Scientist: The target is ribosomal RNA small subunit methyltransferase D from a Betaproteobacteria bacterium, an enzyme that methylates 16S ribosomal RNA; this chain may be only one of its domains.
Target sequence: MRQTLFNWLGQELHGKTCLDLFAGSGALGFEALSRGSPAVVMVEQNPAVYRALSSNAALLNATRARLLRMDARQFLAQNVQRFEVIFLDPPYGQGWLEKLLPLLGSHLATGGVVYAEAEHELADLPNWRVFKHGKAGGVHYHLLKCADET
The binder is an 88-residue helical miniprotein.
Starting binder sequence: GLREFSERLLRETRNPEVKRIVERTIEALGHIGDPVLFNSAAAVPLRYYTVRYERAGDREVAEELRRVYEAVMEAHRRAAEEARRRRQ

The two are predicted to dock like this:
Amino acid sequence: MRQTLFNWLGQELHGKTCLDLFAGSGALGFEALSRGSPAVVMVEQNPAVYRALSSNAALLNATRARLLRMDARQFLAQNVQRFEVIFLDPPYGQGWLEKLLPLLGSHLATGGVVYAEAEHELADLPNWRVFKHGKAGGVHYHLLKCADET
Amino acid sequence: GLREFSERLLRETRNPEVKRIVERTIEALGHIGDPVLFNSAAAVPLRYYTVRYERAGDREVAEELRRVYEAVMEAHRRAAEEARRRRQ
């Protein structure tokens, strides 16, 4: 688990709704719930991964988790909710960060942040400011804010 | 190993949540060759409850769950490494 991320976000996530846009195993979203997030939306397109995610939500009695089996872009196209934290950990090498970052600003609450994982340090991001960056192995972690927020 | 440690904790714990998680860990051993399913079935629930017990101040329970979590992550690493070698 990325312990550094929750050091940056804080150990307690009370009052912070979260979106896990490529939920995978649910590691980020479920940890956010365990730290007091009042609601987490988890989006996962793969049916087998989604079934495992759903089984974990039932096991954990995670009534504050909303699990959606959908494509990430489809979710964003219909979503009207704003989140305090968006976790963006897509498959590498498919251009997801470039496609999605321009869309995420309208899905953030005021003062909200995006957590992004990449195989390289993110630079030259229109409308985003990287305010935290770290590296472990081949993984680069970033916290992003909208550049023109407030 | 992981199974024996988990079975011992299952016998010793009085916490129903810990019992469910440990039972799931034992069941997940059947998925050891699938790192995604194994991690989802065992590591994510273990991390969730470790954090919850830490926040509640239940350090002894949290420490036992953390030790199971670390054993699960080690078993996962070994299984993923072995599966990679077999996929030629």
What does the site look like?

Colleague: It is mostly two helical stretches of the target. A27, F30, L33, A48, V49, A52, L59 and L60 give it a greasy surface, while E12, E31 and R35 add charge. The binder's helix 3 does most of the work: V44 and Y48 sit on the greasy part, R47 pairs with E31, and R55 pairs with E12. Helix 2 adds I21 and R24 near L59. Everything here, contacts and binding outcomes alike, is computed from modelled complexes, not measured.

Scientist: First, P45Y, on helix 3. Is this mutant a better binder than the parent sequence?

Colleague: No, it's predicted to be the poorer binder. P45 rests against the target's N56 and L59; Y45 trades N56 for L60. Around it, I21 and R24 lose L59, and the backbone of S40 loses its hydrogen bond to N56. The bulkier ring probably disturbs its neighbors more than it helps.

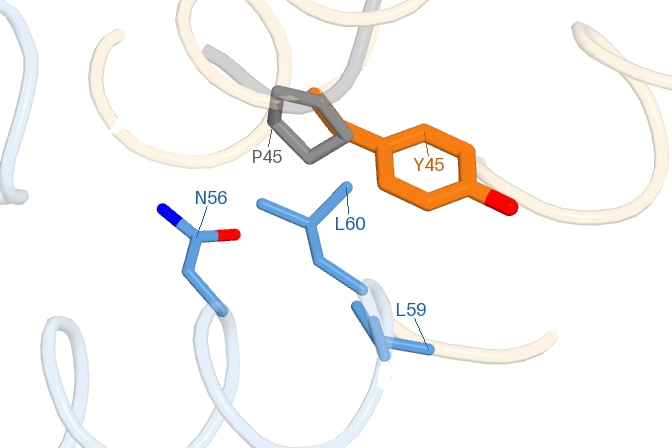
Close-up of P45Y, with the old side chain in gray, the new one in orange and the target's N56, L59 and L60 in blue. In every panel, a dashed line is a polar contact in that particular model; the description keeps to bonds found in a majority of the models.

Scientist: Would the V44F mutant bind better or worse than the parent sequence?

Colleague: Worse, by prediction. V44 nestles against the target's S25, A27 and F30. F44 keeps all three and adds N56 and L60, but the binder's R47 loses its salt bridge with E31. The larger side chain may gain greasy contact at the expense of that charge pair.

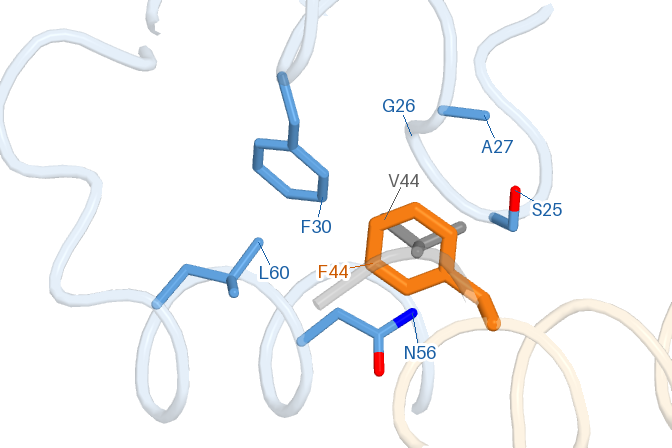
Close-up of V44F beside the target's S25, G26, A27, F30, N56 and L60.

Scientist: How would you describe the impact of Y48S on binding?

Colleague: Negative, most likely. Y48 lies across the target's F30, L33, S34 and L60. S48 keeps only L60 and gains a hydrogen bond from its backbone to S34. A small polar side chain presumably can't replace the greasy contact of an aromatic ring.

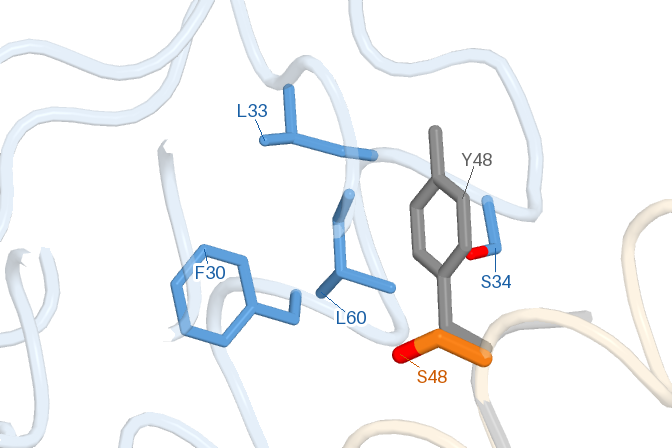
Close-up of Y48S beside the target's F30, L33, S34 and L60.

Scientist: Next is a triple mutant: I21M, S40N and V51R. Is it a better binder than the parent sequence?

Colleague: No, a poorer one is predicted. M21 loses I21's contact with the target's L59. N40 looks richer than S40, with new side-chain hydrogen bonds to N56 and the backbone of S25. R51 gains a salt bridge with E31 but brings its positive charge close to R35, which may offset the benefit. The three swaps came together, so none can be blamed alone.

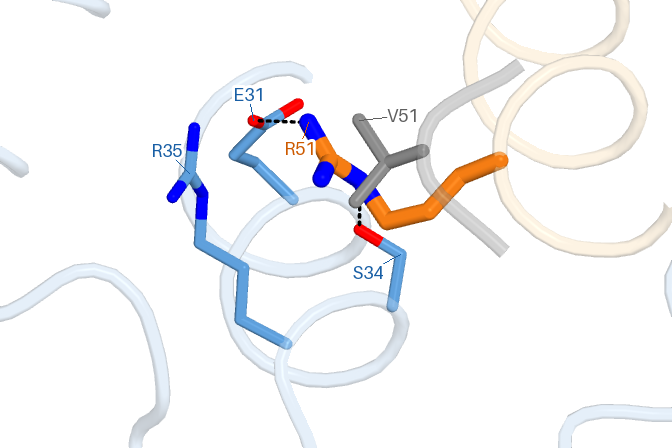
Close-up of V51R beside the target's E31, S34 and R35.

Scientist: And V51Q alone: better or worse than the parent sequence?

Colleague: Far better, by prediction, so Q51 joins the parent sequence. V51 sits against the target's S34 and R35; Q51 gives that up for a hydrogen bond to E31. Being uncharged, it can pair with E31 without repelling R35. Nearby, A28, I32 and L37 pick up L59, A52 and A48, while I21 loses L59. Those changes are modest, and don't fully explain so large a gain.

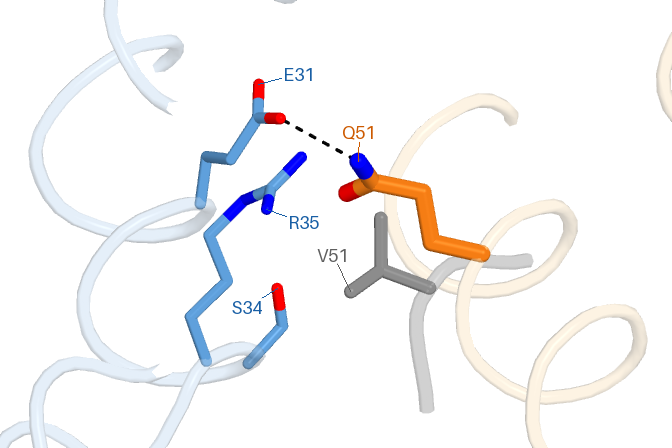
Close-up of V51Q beside the target's E31, S34 and R35.

Scientist: With Q51 in place, what is the impact of V44A?

Colleague: Strongly negative, most likely. V44 now touches the target's S25, G26, A27, F30 and N56. With A44 the model no longer settles on a reliable way of docking, so there are no new contacts to read. Alanine's smaller side chain probably fills this greasy spot too poorly.

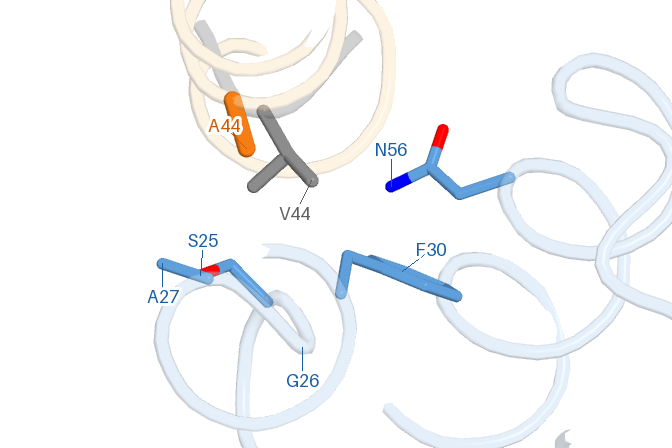
Close-up of V44A beside the target's S25, G26, A27, F30 and N56.

Scientist: Is the S40H mutant a better binder than the parent sequence?

Colleague: No, it's predicted to be far poorer. S40 only grazes the target's S25, so little contact is at stake, yet the docked arrangement becomes unreliable with H40. The likeliest reason is size: histidine is much bulkier than serine.

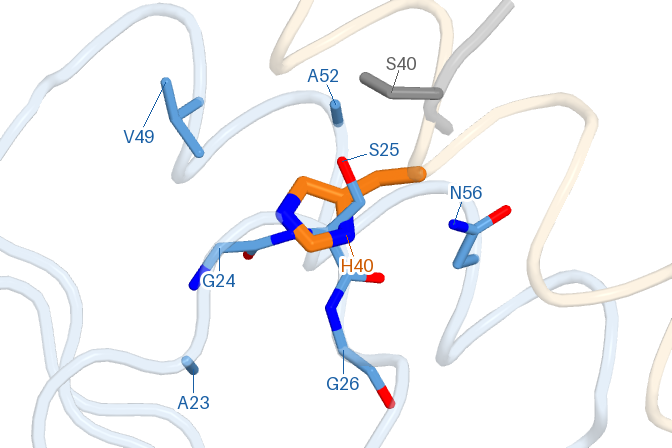
S40H laid onto the earlier design's pose, near the target's A23, G24, S25, G26, V49, A52 and N56.

Scientist: Another triple: T25I, I32W and R55Q. Better or worse than the parent sequence?

Colleague: Far worse, by prediction. I25 still just brushes the target's L59, as T25 does. W32 leaves A52 for the target's R51. R55 contacts R35 and hydrogen-bonds to the backbone of S34, whereas Q55 holds nothing steadily. Losing that anchor may matter most, but the swaps weren't separated.

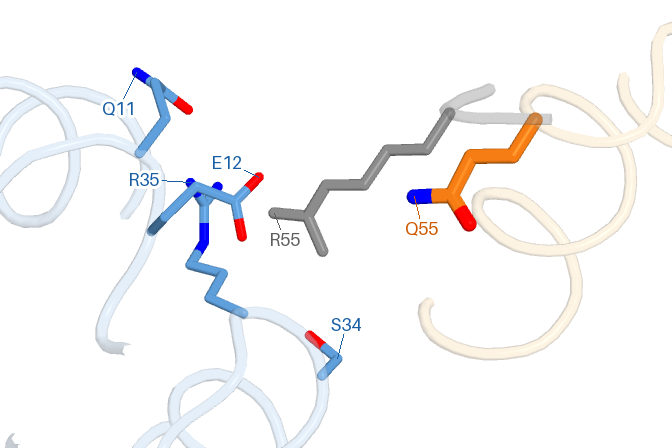
Close-up of R55Q beside the target's Q11, E12, S34 and R35.

Scientist: How does L29F, on helix 2, affect binding?

Colleague: Negligibly, most likely. L29 skims the target's A52, S55 and N56; F29 sits firmly on all three and reaches L59. In exchange, I32 and L37 lose A52, and V44 loses G26. The gains and losses seem to cancel, and the parent sequence stays.

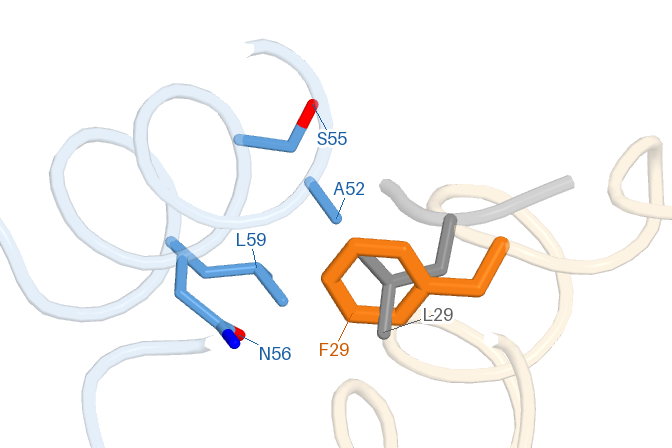
Close-up of L29F beside the target's A52, S55, N56 and L59.

Scientist: Is the A28K mutant a better binder than the parent sequence?

Colleague: No, they're predicted to be on par. A28 touches the target's L59, and so does K28, perhaps through the greasy part of its long chain. R55 loses its contact with R35, at no visible cost. The parent sequence keeps A28.

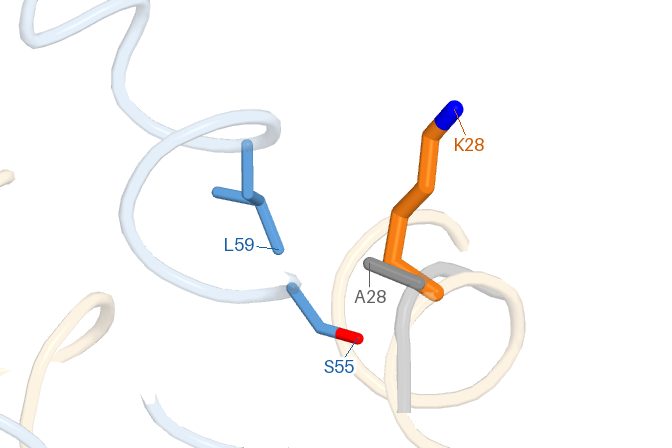
Close-up of A28K beside the target's S55 and L59.

Scientist: Now H31R, Q51V and R52I together, which puts valine back at 51. Better or worse than the parent sequence?

Colleague: Better, by prediction, and all three swaps are carried forward. R31 drops H31's hydrogen bond to the target's S55 and its contact with the target's R51. V51 gives up Q51's hydrogen bond to E31 but lies against E31, S34 and R35. I52 touches S34, where R52 held nothing. Extra greasy contact along helix 3 may explain the gain, though no single swap can claim it.

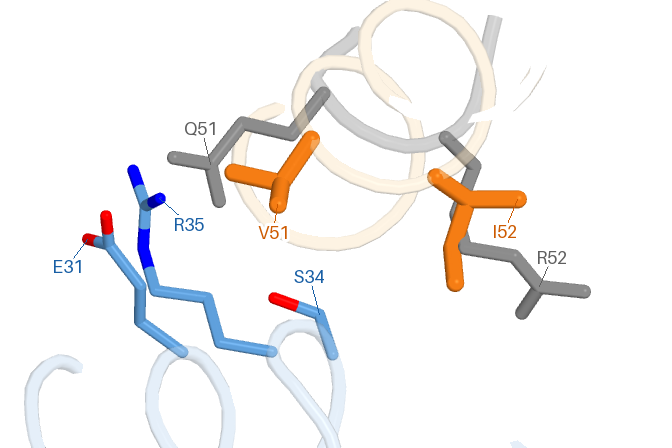
Close-up of Q51V and R52I beside the target's E31, S34 and R35.

Scientist: From that new parent sequence, what is the impact of R24M, L29V and Y48K together?

Colleague: Strongly negative, most likely; no dependable docked arrangement remains. At stake are R24's hydrogen bond to the backbone of the target's L59, L29's light touch on A52, S55 and N56, and Y48's broad contact with F30, L33, S34 and L60. A charged lysine probably suits that greasy patch badly, but the trio can't be untangled.

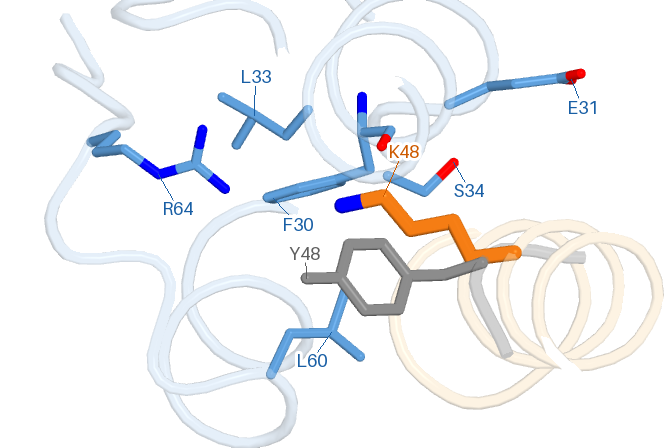
Y48K laid onto the earlier design's pose, near the target's F30, E31, L33, S34, L60 and R64.

Scientist: Is the R47K mutant a better binder than the parent sequence?

Colleague: No, the prediction puts them on par. R47 has a salt bridge with the target's E31 and a hydrogen bond to Q3. K47 still rests against E31 but shows neither. It does keep the positive charge near E31, which may be enough. R47 stays.

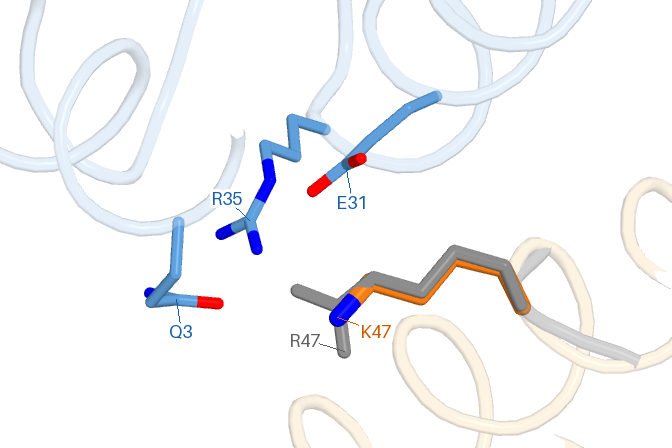
Close-up of R47K beside the target's Q3, E31 and R35.

Scientist: Would L37Y, at the start of helix 3, be better or worse than the parent sequence?

Colleague: Worse, by prediction. L37 sits on the target's A48, V49 and A52. Y37 keeps V49 and A52 and hydrogen-bonds to the backbone of A48, but S40 loses its hydrogen bond to S25. Leucine is probably the better match for such a greasy spot.

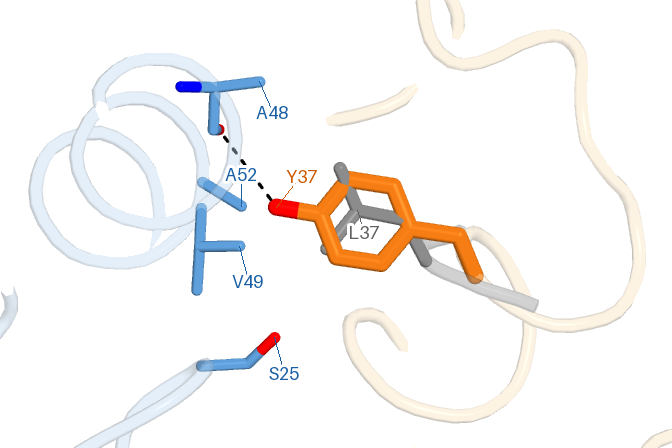
Close-up of L37Y beside the target's S25, A48, V49 and A52.

Scientist: How would you describe the impact of M73R, out on helix 4?

Colleague: Negligible, most likely. M73 has no steady contact with the target, and R73 merely comes near R2, another positive charge. With so little at stake here, a neutral result is unsurprising. M73 stays.

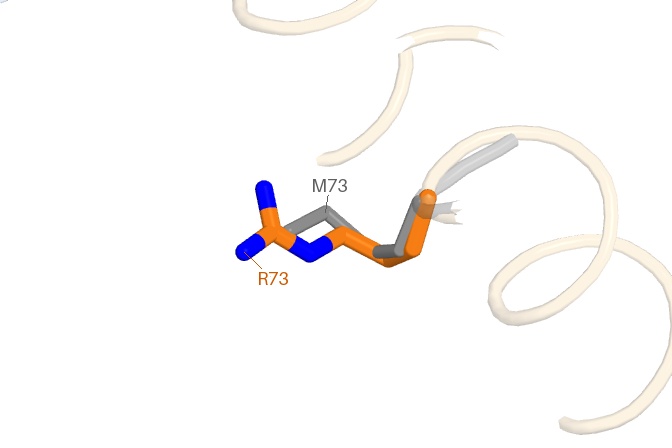
Close-up of M73R, with no target residue close enough to be drawn.

Scientist: Is the A28T, V44M and R47D mutant a better binder than the parent sequence?

Colleague: No, a far poorer one is predicted. T28 keeps the target's L59 and adds S55. M44 gains L60 but loses G26. D47 pairs with R2, yet sets a negative charge near E31, where R47 had a salt bridge. That reversal is a likely culprit, though the swaps came together.

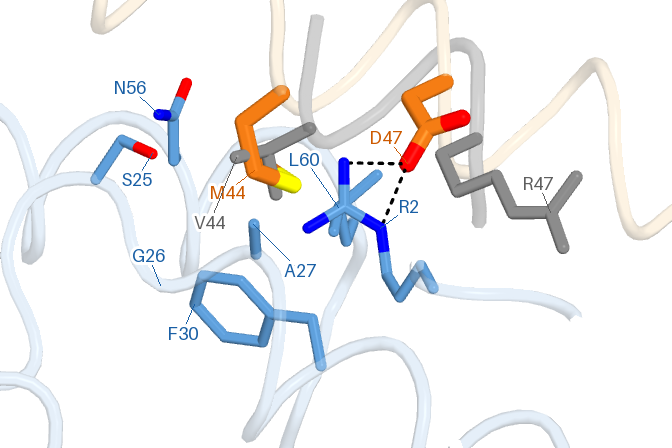
Close-up of V44M and R47D beside the target's R2, S25, G26, A27, F30, N56 and L60.

Scientist: And S40P, P45N and Y48H together: better or worse than the parent sequence?

Colleague: Far worse, by prediction, with no trustworthy docking. The mutant puts at risk S40's hydrogen bond to the target's S25, P45's contact with L59 and Y48's with F30, L33, S34 and L60. Proline tends to disrupt helices, so S40P may contribute, but nothing isolates it.

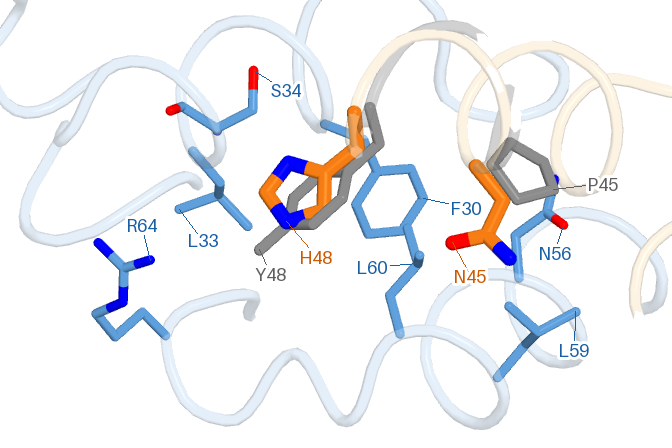
Y48H and P45N laid onto the earlier design's pose, near the target's F30, L33, S34, N56, L59, L60 and R64.

Scientist: That was the last mutant. Which design comes out on top?

Colleague: The one carrying H31R and R52I, with valine again at 51. It is predicted to bind far better than the starting design.
Final binder sequence: GLREFSERLLRETRNPEVKRIVERTIEALGRIGDPVLFNSAAAVPLRYYTVIYERAGDREVAEELRRVYEAVMEAHRRAAEEARRRRQ

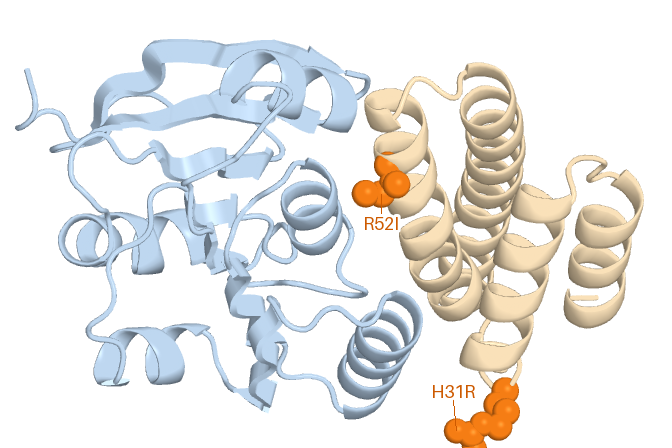
The whole final complex, with the target in pale blue, the binder in pale orange and the side chains that differ from the start as orange spheres.

Scientist: So what does this target want from a binder?

Colleague: The predictions favor a helix 3 that is greasy in the middle and positively charged where it meets the target's acids.

V44 wants a mid-sized greasy side chain: alanine and phenylalanine each do worse alone, and methionine appears only in a losing trio. Y48 wants its broad aromatic ring; serine fails alone, while lysine and histidine fail only in company. Leucine beats tyrosine at 37, and proline beats tyrosine at 45. At 40, small serine is favored over histidine; asparagine and proline there were tried only within losing groups.

Position 47 wants a positive charge facing E31, and lysine serves as well as arginine. Aspartate there is best avoided, as is replacing R55, though both warnings come from triple mutants. Position 51 depends on its surroundings: glutamine beats valine in the starting design, yet valine returns in the winning trio with R31 and I52, whose separate effects remain unknown.

Positions 28, 29 and 73 each tolerate a swap, to lysine, phenylalanine and arginine respectively, so they look like poor places to seek large gains. And more contacts don't guarantee a better prediction: F44 gains two target residues and still loses.